# Nanobody design against a Myxococcota winged helix-turn-helix regulator

A glutamate flanked by phenylalanines on one helix marks this site on a winged helix-turn-helix transcriptional regulator from Myxococcota.

Target: MSDAKRQRAAADIAALLDTPLLRALAEPARLEVLKVLLVHGRGDVASIAEHLPQDRSVVSRHLQTLEDAGVVRSTREGRHRLYEIEGDFLVERFDFLAARMRQLSSICCPPVTDTKKKRA

Starting nanobody: QVQLQESGGGLVQAGGSLRLSCAASEHDFDLYGVGWFRQAPGKEREFVAAISPKGSVTYYADSVKGRFTISRDNAKRTQYLQMSSLKPEDTAVYYCAANLIGGNITREENYDYWGQGTQVTVSS

The two are predicted to dock like this:
């Protein structure tokens, strides 16, 4: 595998890693919001916040960040905005990322070349 | 670089149907989320529909839900918007767009590549 191919693959995977999706998932407090949605199903800000120590304004901000990143979606039902996890979308994105990382792994780690051995 | 070309626009009577196509130049089309946006004269461009890279998830604006269907054929590097029960307010220039990197594919700012647009006119 040529060095140019490895450089292109590395650039591709780096661009995929620096995404709103992964940044949204990198904060523990935001993951607690996701846990509520996993356990209790879709809900509005009030119902989600009932399970969390953060106040409603913090939970709402986390949900907006998650929605902007594609991790959750919201639908309006009457006067309520209900949030739910974008499970199938997330699976597609993580499957894609895993496939691209396998490509990098298959070209990873050029054979160890003997550097010049020194004799004093 | 992805190059996108819309086709299938035209004049149709209210209640009619039309299918828009968007052909992509890139062999890696199955890496892209793809979407349709529209802009009526004097209005901001708005989201219409989007479909995930493998096609497992679709999204629709409320104004078109139940009437429009987005689909994709990755082997042909083409996505489609089937429009039914068309109304005069659907009159707009329709743009196809592609998103390589994640994020919410219903958001215009997450799209890196855009077609030139195709006019759809729905007469009363």
């Amino acid at each position: 595998m040529s060095d140019a191919k490895r450089q292109r693959a590395a650039a591709d995977i780096a661009a995929l890693l620096d995404t709103p999706l992964l940044r949204a998932l990198a904060e523990p407090a935001r993951l607690e919001v996701l846990k509520v949605l996993l356990v209790h199903g879709r809900g509005d800000v009030a119902s989600i916040a009932e399970h969390l120590p953060q106040d409603r304004s913090v939970v709402s901000r986390h949900l907006q960040t998650l929605e902007d990143a594609g991790v959750v979606r919201s639908t309006r039902e009457g006067r309520h905005r209900l949030y739910e996890i974008e499970g199938d979308f997330l699976v597609e994105r993580f499957d894609f990322l895993a496939a691209r990382m396998r490509q990098l792994s298959s070209i990873c780690c050029p054979p160890v070349t003997d550097t010049k051995k020194k004799r004093a | 670089q992805v190059q996108l070309q819309e086709s299938g626009g035209g004049l149709v009577q209210a209640g009619g149907s039309l299918r828009l196509s968007c052909a992509a130049s890139e062999h890696d089309f199955d890496l892209y989320g793809v979407g349709w946006f529209r802009q009526a004269p004097g209005k901001e461009r708005e989201f219409v529909a989007a479909i995930s890279p493998k096609g497992s998830v679709t999204y629709y604006a409320d104004s078109v839900k139940g009437r429009f269907t987005i689909s994709r054929d990755n082997a042909k590097r083409t996505q489609y918007l089937q429009m039914s029960s068309l109304k005069p307010e659907d009159t707009a220039v329709y743009y196809c767009a592609a998103n390589l990197i994640g994020g919410n594919i219903t958001r215009e700012e997450n799209y890196d590549y855009w077609g030139q647009g195709t006019q759809v006119t729905v007469s009363s």

All structures and outcomes here are computational estimates, and none has been measured. Numbering is sequential along each chain, not by an antibody scheme. Mutations are always in the nanobody, and each mutant is built on and compared with the running best.

## Mutant 1

Leu31Phe changes CDR1, while Ile101His and Glu109Arg change CDR3. The starting design has no reliable pose from which to read contacts. This mutant comes out ahead in the prediction and becomes the running best.

Phe31 rests on the target's Phe96, Ala99 and Arg100, His101 only grazes the surface, and Arg109 forms a salt bridge with target Asp68. Aromatic packing and a charge reversal facing an acid both plausibly help, though neither is tested alone.

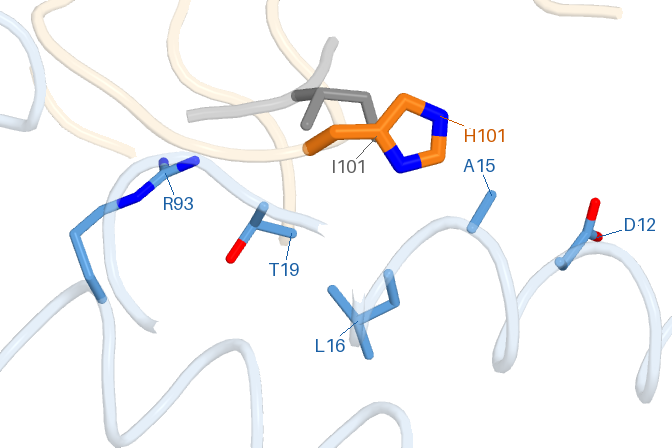
Ile101His near target Ala15, Thr19 and Arg93, with the old side chain gray, the new one orange and target residues blue. These views use one predicted model apiece and draw its polar contacts as dashes; a bond that most other predictions lack is treated as absent in the text.

## Mutant 2

Pro53Gly and Val57Ile alter CDR2, where Pro53 brushes target Glu92 and Arg93, and Val57 lies against target Asp88 and Phe89. The prediction is about level, so the running best stays.

Ile57 keeps valine's partners, suggesting that its extra carbon adds little. Gly53 grazes only the glutamate, to which binder Ser56 loses a backbone hydrogen bond.

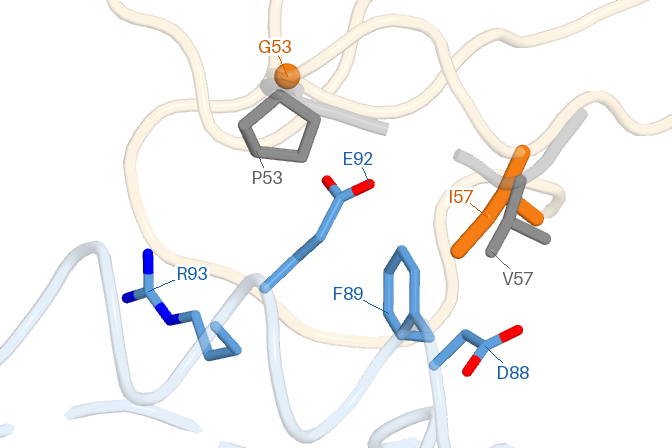
Val57Ile and Pro53Gly with target Asp88, Phe89, Glu92 and Arg93.

## Mutant 3

Phe31Trp enlarges the ring on target Phe96, Ala99 and Arg100, and Gly102Val adds a side chain where CDR3 skims target Arg93. The mutant comes out neither ahead nor behind and is set aside.

Trp31 gives up target Ala99, while Val102 packs against target Phe89 and Arg93. The changes may offset each other, or both may matter little.

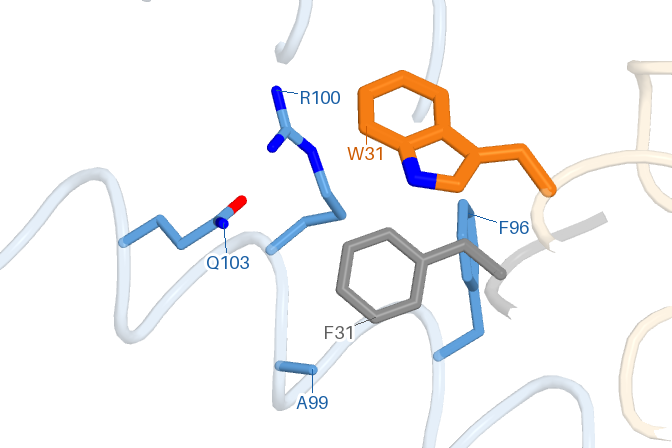
Phe31Trp beside target Phe96, Ala99 and Arg100.

## Mutant 4

Gly33Ser, Tyr59Glu and Asn99Ala touch all three CDRs. Gly33 grazes target Arg93 and Asn99 hydrogen-bonds to it; Tyr59 bonds to target Glu86 and packs there and on Phe89. The prediction puts this mutant far behind.

No reliable pose remains. Glu59 would set an acid beside an acid and Ala99 cannot make asparagine's bond, but the blame cannot be divided.

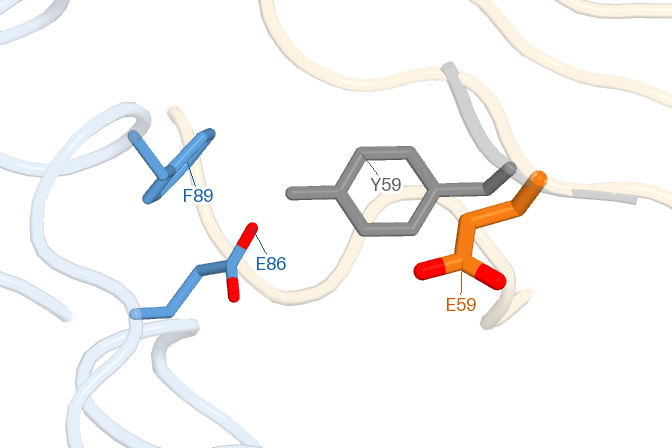
Tyr59Glu with target Glu86 and Phe89.

## Mutant 5

Lys54Leu and Ser56Arg replace CDR2 residues whose backbones bond to target Glu92. Lys54 also packs on it and pairs with target Asp95, while Ser56 adds a side-chain bond to the glutamate. Together they come out ahead, giving a new running best.

The backbone bonds persist, Leu54 reaches target Phe96, and Arg56 takes over the salt bridge to Asp95. This arrangement probably helps by covering a hydrophobic ring while keeping the charge pair. Binder Asn110 also gains a bond to the backbone of target Asp68, though binder Asp28 now sits near the like-charged target Asp12.

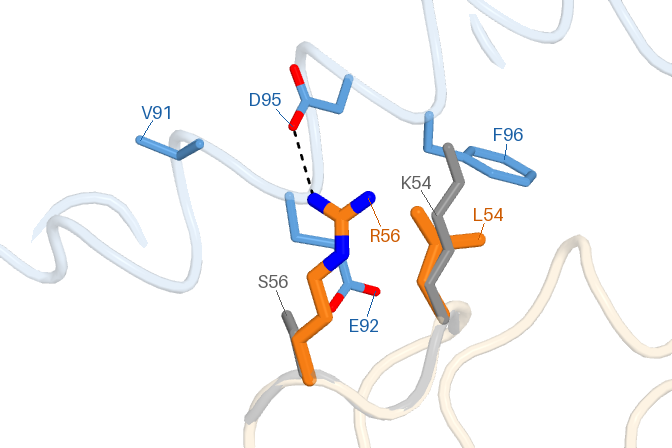
Lys54Leu and Ser56Arg by target Glu92, Asp95 and Phe96, with the old binder laid onto the new pose.

## Mutant 6

Gly102Ala adds a methyl where CDR3 lightly meets target Pro20 and Arg93. The prediction hardly moves, and glycine stays.

Ala102 packs on target Arg93, but binder Tyr59 stops packing on target Phe89, perhaps an even trade.

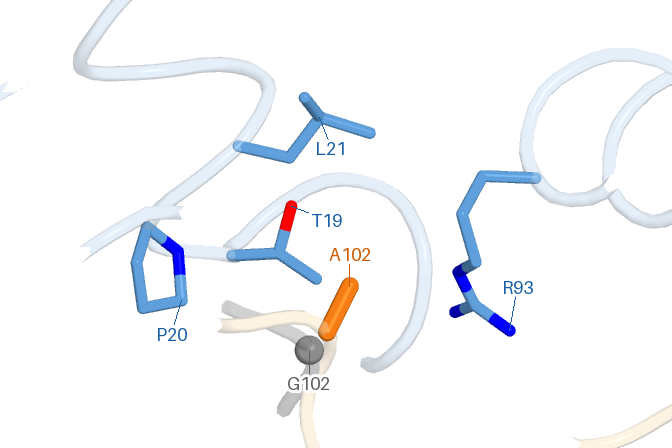
Gly102Ala near target Thr19, Pro20 and Arg93.

## Mutant 7

The mutations are Leu54Glu, Tyr59Phe and Arg107His. Leu54 covers target Glu92 and Phe96, Tyr59 meets target Glu86 and Phe89, and Arg107 in CDR3 forms salt bridges with target Glu67 and Asp68. The combination falls behind in the prediction.

Glu54 leaves the ring and brings negative charge close to target Glu92. Phe59 still packs but loses the bond to Glu86, and His107 touches its acids without salt bridges. Each looks a poorer match for this acidic surface.

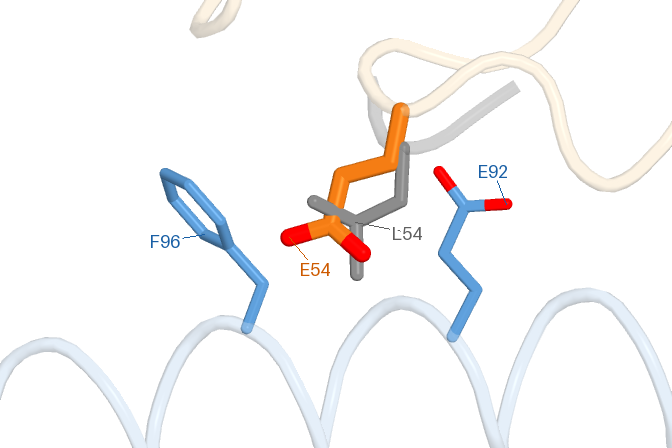
Leu54Glu beside target Glu92 and Phe96.

## Mutant 8

Asp28Arg reverses a CDR1 charge near target Asp12, and Leu54Lys restores lysine over target Glu92 and Phe96. This pair comes out behind.

Arg28 finds no steady partner. Lys54 loses target Phe96 without regaining its salt bridge to Asp95, which suggests that hydrophobic packing is more useful here than another positive charge.

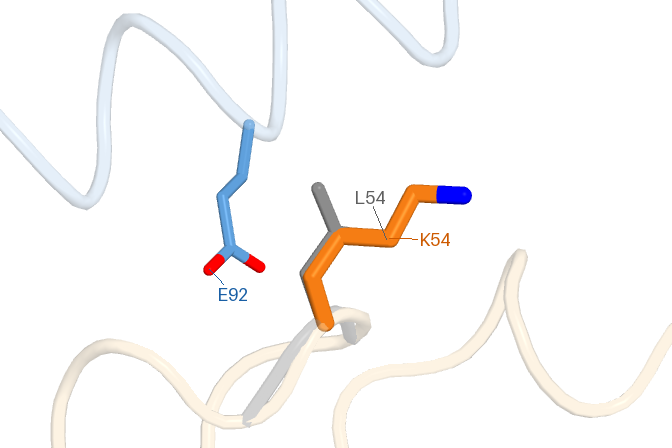
Leu54Lys at target Glu92, with the old binder laid onto the new pose.

## Mutant 9

Ser52Gly removes a CDR2 side chain that packs on target Phe89 and hydrogen-bonds to Glu92. The prediction places it ahead, and it is carried forward.

Gly52 itself hardly meets the target. However, binder Pro53 now packs on target Glu92, binder Tyr32 engages target Phe96 and the Leu16 backbone, and binder Asp28 leaves target Asp12. Although binder Phe31 loses packing, the extra room or flexibility may let the loops seat better.

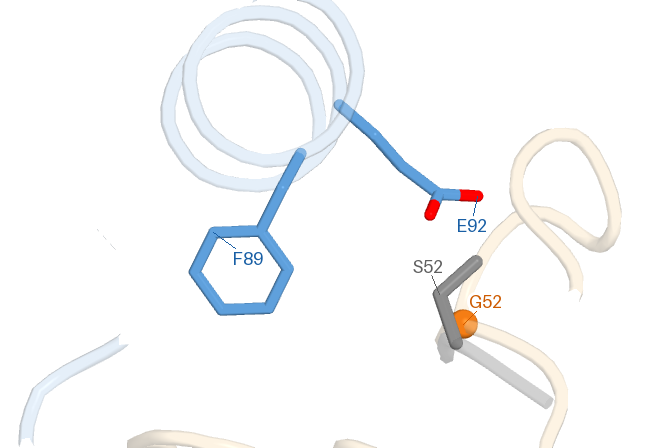
Ser52Gly with target Phe89 and Glu92.

## Mutant 10

This mutant combines Asp28Thr, Pro53Val, Leu100Phe and Ile105Leu. Asp28 now pairs with target Arg8, and Pro53 lies on target Glu92, Arg93 and Phe96. In CDR3, Leu100 has no steady contact and Ile105 grazes target Arg93. The set comes out ahead and becomes the running best.

Val53 bonds to target Glu92 through its backbone, using an NH that proline lacks. Phe100 packs on target Ala15 and Leu16, Leu105 reaches target Phe89, and binder Phe31 regains its packing. These gains apparently outweigh the salt bridges lost at binder positions 28 and 30 and the loss of Tyr32's contacts.

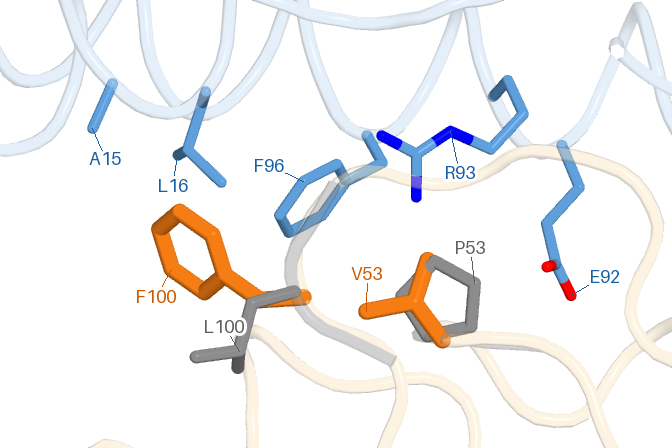
Pro53Val and Leu100Phe with target Ala15, Leu16, Glu92 and Phe96.

## Mutant 11

Gly52Ala adds a methyl beside target Glu92, and Phe100Leu removes the ring on target Ala15 and Leu16. The result is behind in the prediction.

Ala52 still only grazes the target. Leu100 makes no steady contact, and neighbouring His101 loses its bonds to target Asp18 and Thr19. The ring may help hold this stretch of CDR3 in place.

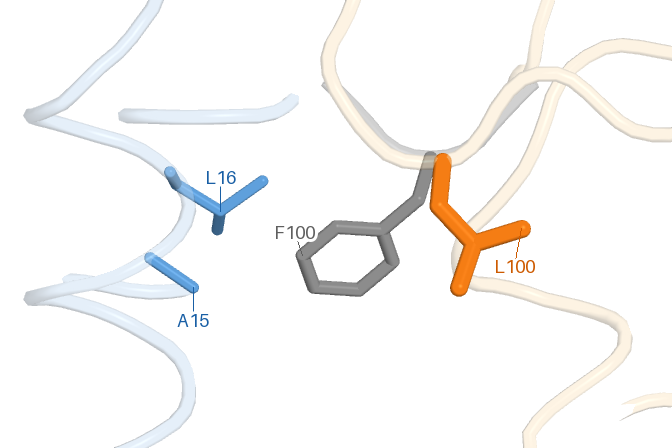
Phe100Leu near target Ala15 and Leu16.

## Mutant 12

Gly102Ser changes a residue in light contact with target Thr19, Pro20 and Arg93. It comes out behind the running best.

Ser102 packs on target Thr19 and Arg93 and bonds to the latter, but binder His101 loses its bonds to target Ala15, Asp18 and Thr19. Valine and alanine were tolerated in earlier designs, so the cost probably lies in disturbing this network rather than in size alone.

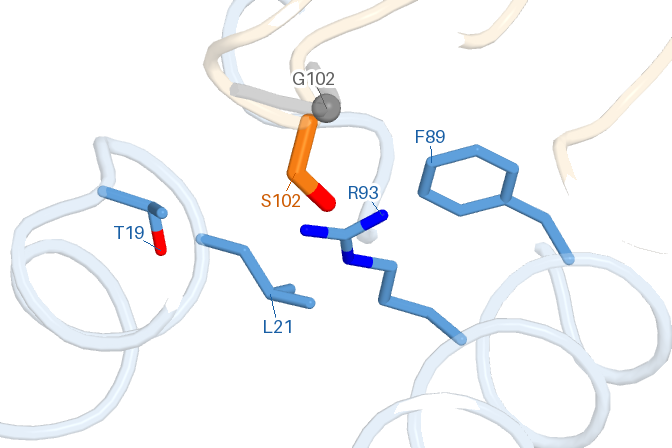
Gly102Ser beside target Thr19 and Arg93.

## Mutant 13

Arg56Lys, Gly102Arg and Arg107His come together. Arg56 engages target Glu92 and Asp95, Gly102 skims target Thr19, Pro20 and Arg93, and Arg107 pairs with target Glu67 and Asp68. The prediction leaves this mutant behind.

Lys56 keeps the salt bridge, and Arg102 makes only glancing contact. The likelier costs are the salt bridges missing at His107 and binder His101's lost bonds to target Ala15 and Asp18.

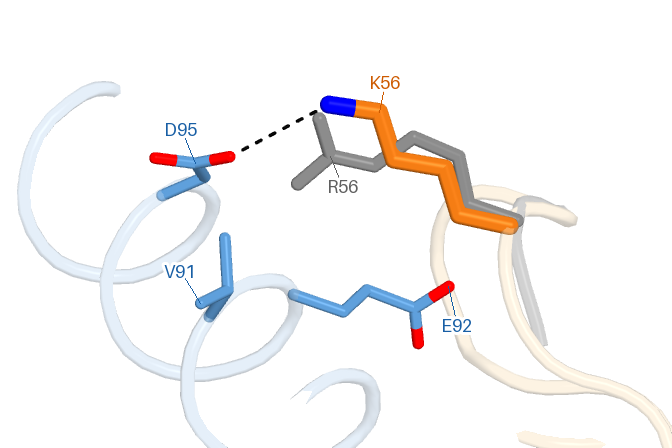
Arg56Lys with target Glu92 and Asp95.

## Mutant 14

The mutations are Gly52Ala, Gly55Pro and Asn104Pro. Gly52 grazes target Glu92 and the Gly55 backbone bonds to it; Asn104 bonds to the backbones of target Glu67 and Asp68. This mutant lands far behind in the prediction.

It has no dependable pose. Proline restricts a loop and cannot donate a backbone hydrogen bond, so either proline could disrupt an anchor.

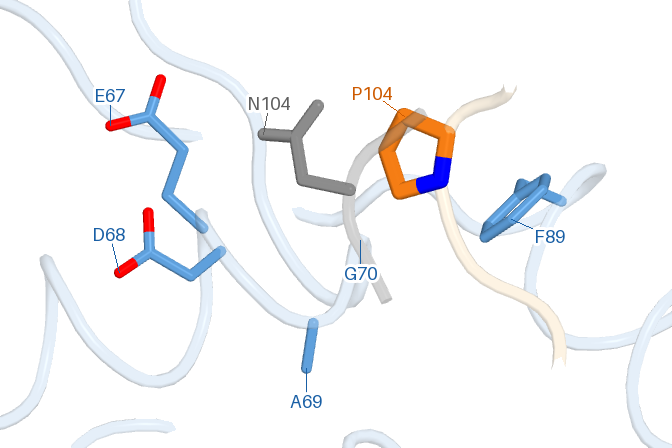
Asn104Pro near target Glu67, Asp68 and Gly70.

## Mutant 15

Val57His and Tyr59Leu join Phe100His and Gly102Arg. On the target, Val57 covers Asp88 and Phe89, Tyr59 now only brushes Glu86 and Phe89, Phe100 covers Ala15 and Leu16, and Gly102 skims Thr19, Pro20 and Arg93. The mutant comes out far behind.

His57 keeps valine's contacts, while Leu59, His100 and Arg102 merely graze the surface. Binder His101 loses its bonds to target Ala15, Asp18 and Thr19, pointing to CDR3 as the likely trouble.

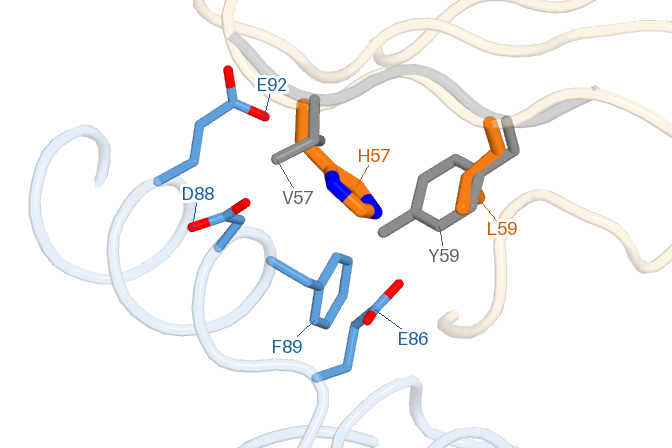
Val57His and Tyr59Leu with target Glu86, Asp88 and Phe89.

## Mutant 16

Val53Leu lengthens a residue on target Glu92 and Phe96, Tyr59His changes one brushing target Glu86 and Phe89, and Arg107His replaces the partner of target Glu67 and Asp68. The prediction puts them far behind.

No reliable pose is available to explain this. His107 lacked salt bridges in earlier mutants, and Leu53 might crowd CDR2.

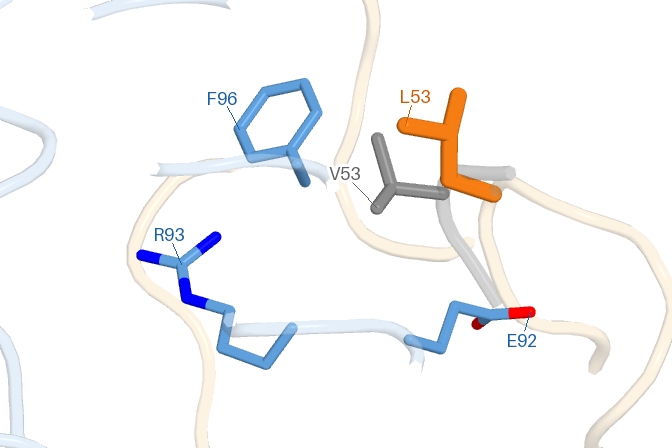
Val53Leu beside target Glu92, Arg93 and Phe96.

## Mutant 17

Asp30Leu accompanies Phe100Tyr, Asn104Tyr and Arg107Tyr. Asp30 grazes target Phe96, Phe100 packs on target Ala15 and Leu16, and Asn104 and Arg107 hold target Glu67 and Asp68. This set comes out far behind in the prediction.

Leu30 and Tyr100 make only light contact. Tyr104 moves to target Arg73 and Glu86, and Tyr107 bonds to target Glu67 without a salt bridge. With binder His101 also losing bonds, CDR3 appears to have slipped from its anchors.

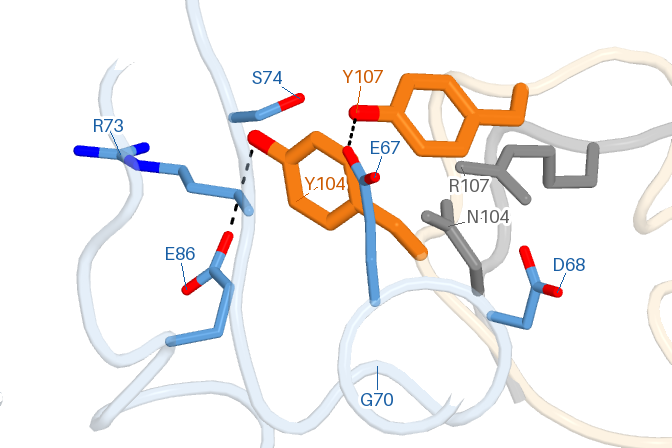
Asn104Tyr and Arg107Tyr with target Glu67, Asp68, Arg73 and Glu86.

## What the target wants

Mutant 10 is the overall best, carrying the mutations of mutants 1, 5, 9 and 10. It comes out far ahead of the start in the prediction, with a moderately confident interface.

Final nanobody: QVQLQESGGGLVQAGGSLRLSCAASEHTFDFYGVGWFRQAPGKEREFVAAIGVLGRVTYYADSVKGRFTISRDNAKRTQYLQMSSLKPEDTAVYYCAANFHGGNLTRERNYDYWGQGTQVTVSS

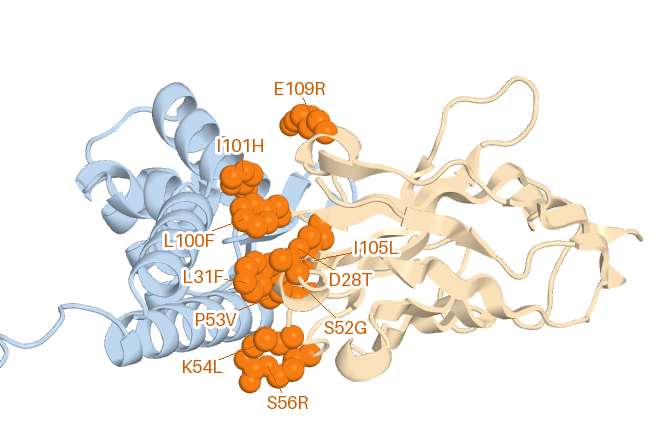
The final complex, with the target pale blue, the binder pale orange and side chains that differ from the start as orange spheres.

The predictions favor a CDR2 whose backbone, from Val53 to Val57, hydrogen-bonds to target Glu92, with glycine at binder positions 52 and 55. They favor hydrophobic side chains around it: binder Phe31, Val53 and Leu54 on target Phe96, and binder Val57 and Leu105 on target Phe89. Binder Phe100 covers target Ala15 and Leu16, beside His101 bonding to the backbone around target Asp18. Asn104 holds the backbone at target Glu67 and Asp68, while binder arginines meet the acids: Arg56 at Asp95, Arg107 at Glu67 and Asp68, and Arg109 at Asp68.

The predictions disfavor serine at binder position 102. Mostly from combined mutations, they also argue against charge at binder position 54, acid at 59, proline at 55 or 104, and replacing Phe100 or Arg107. New contacts do not appear to pay when they displace the bonds made by His101.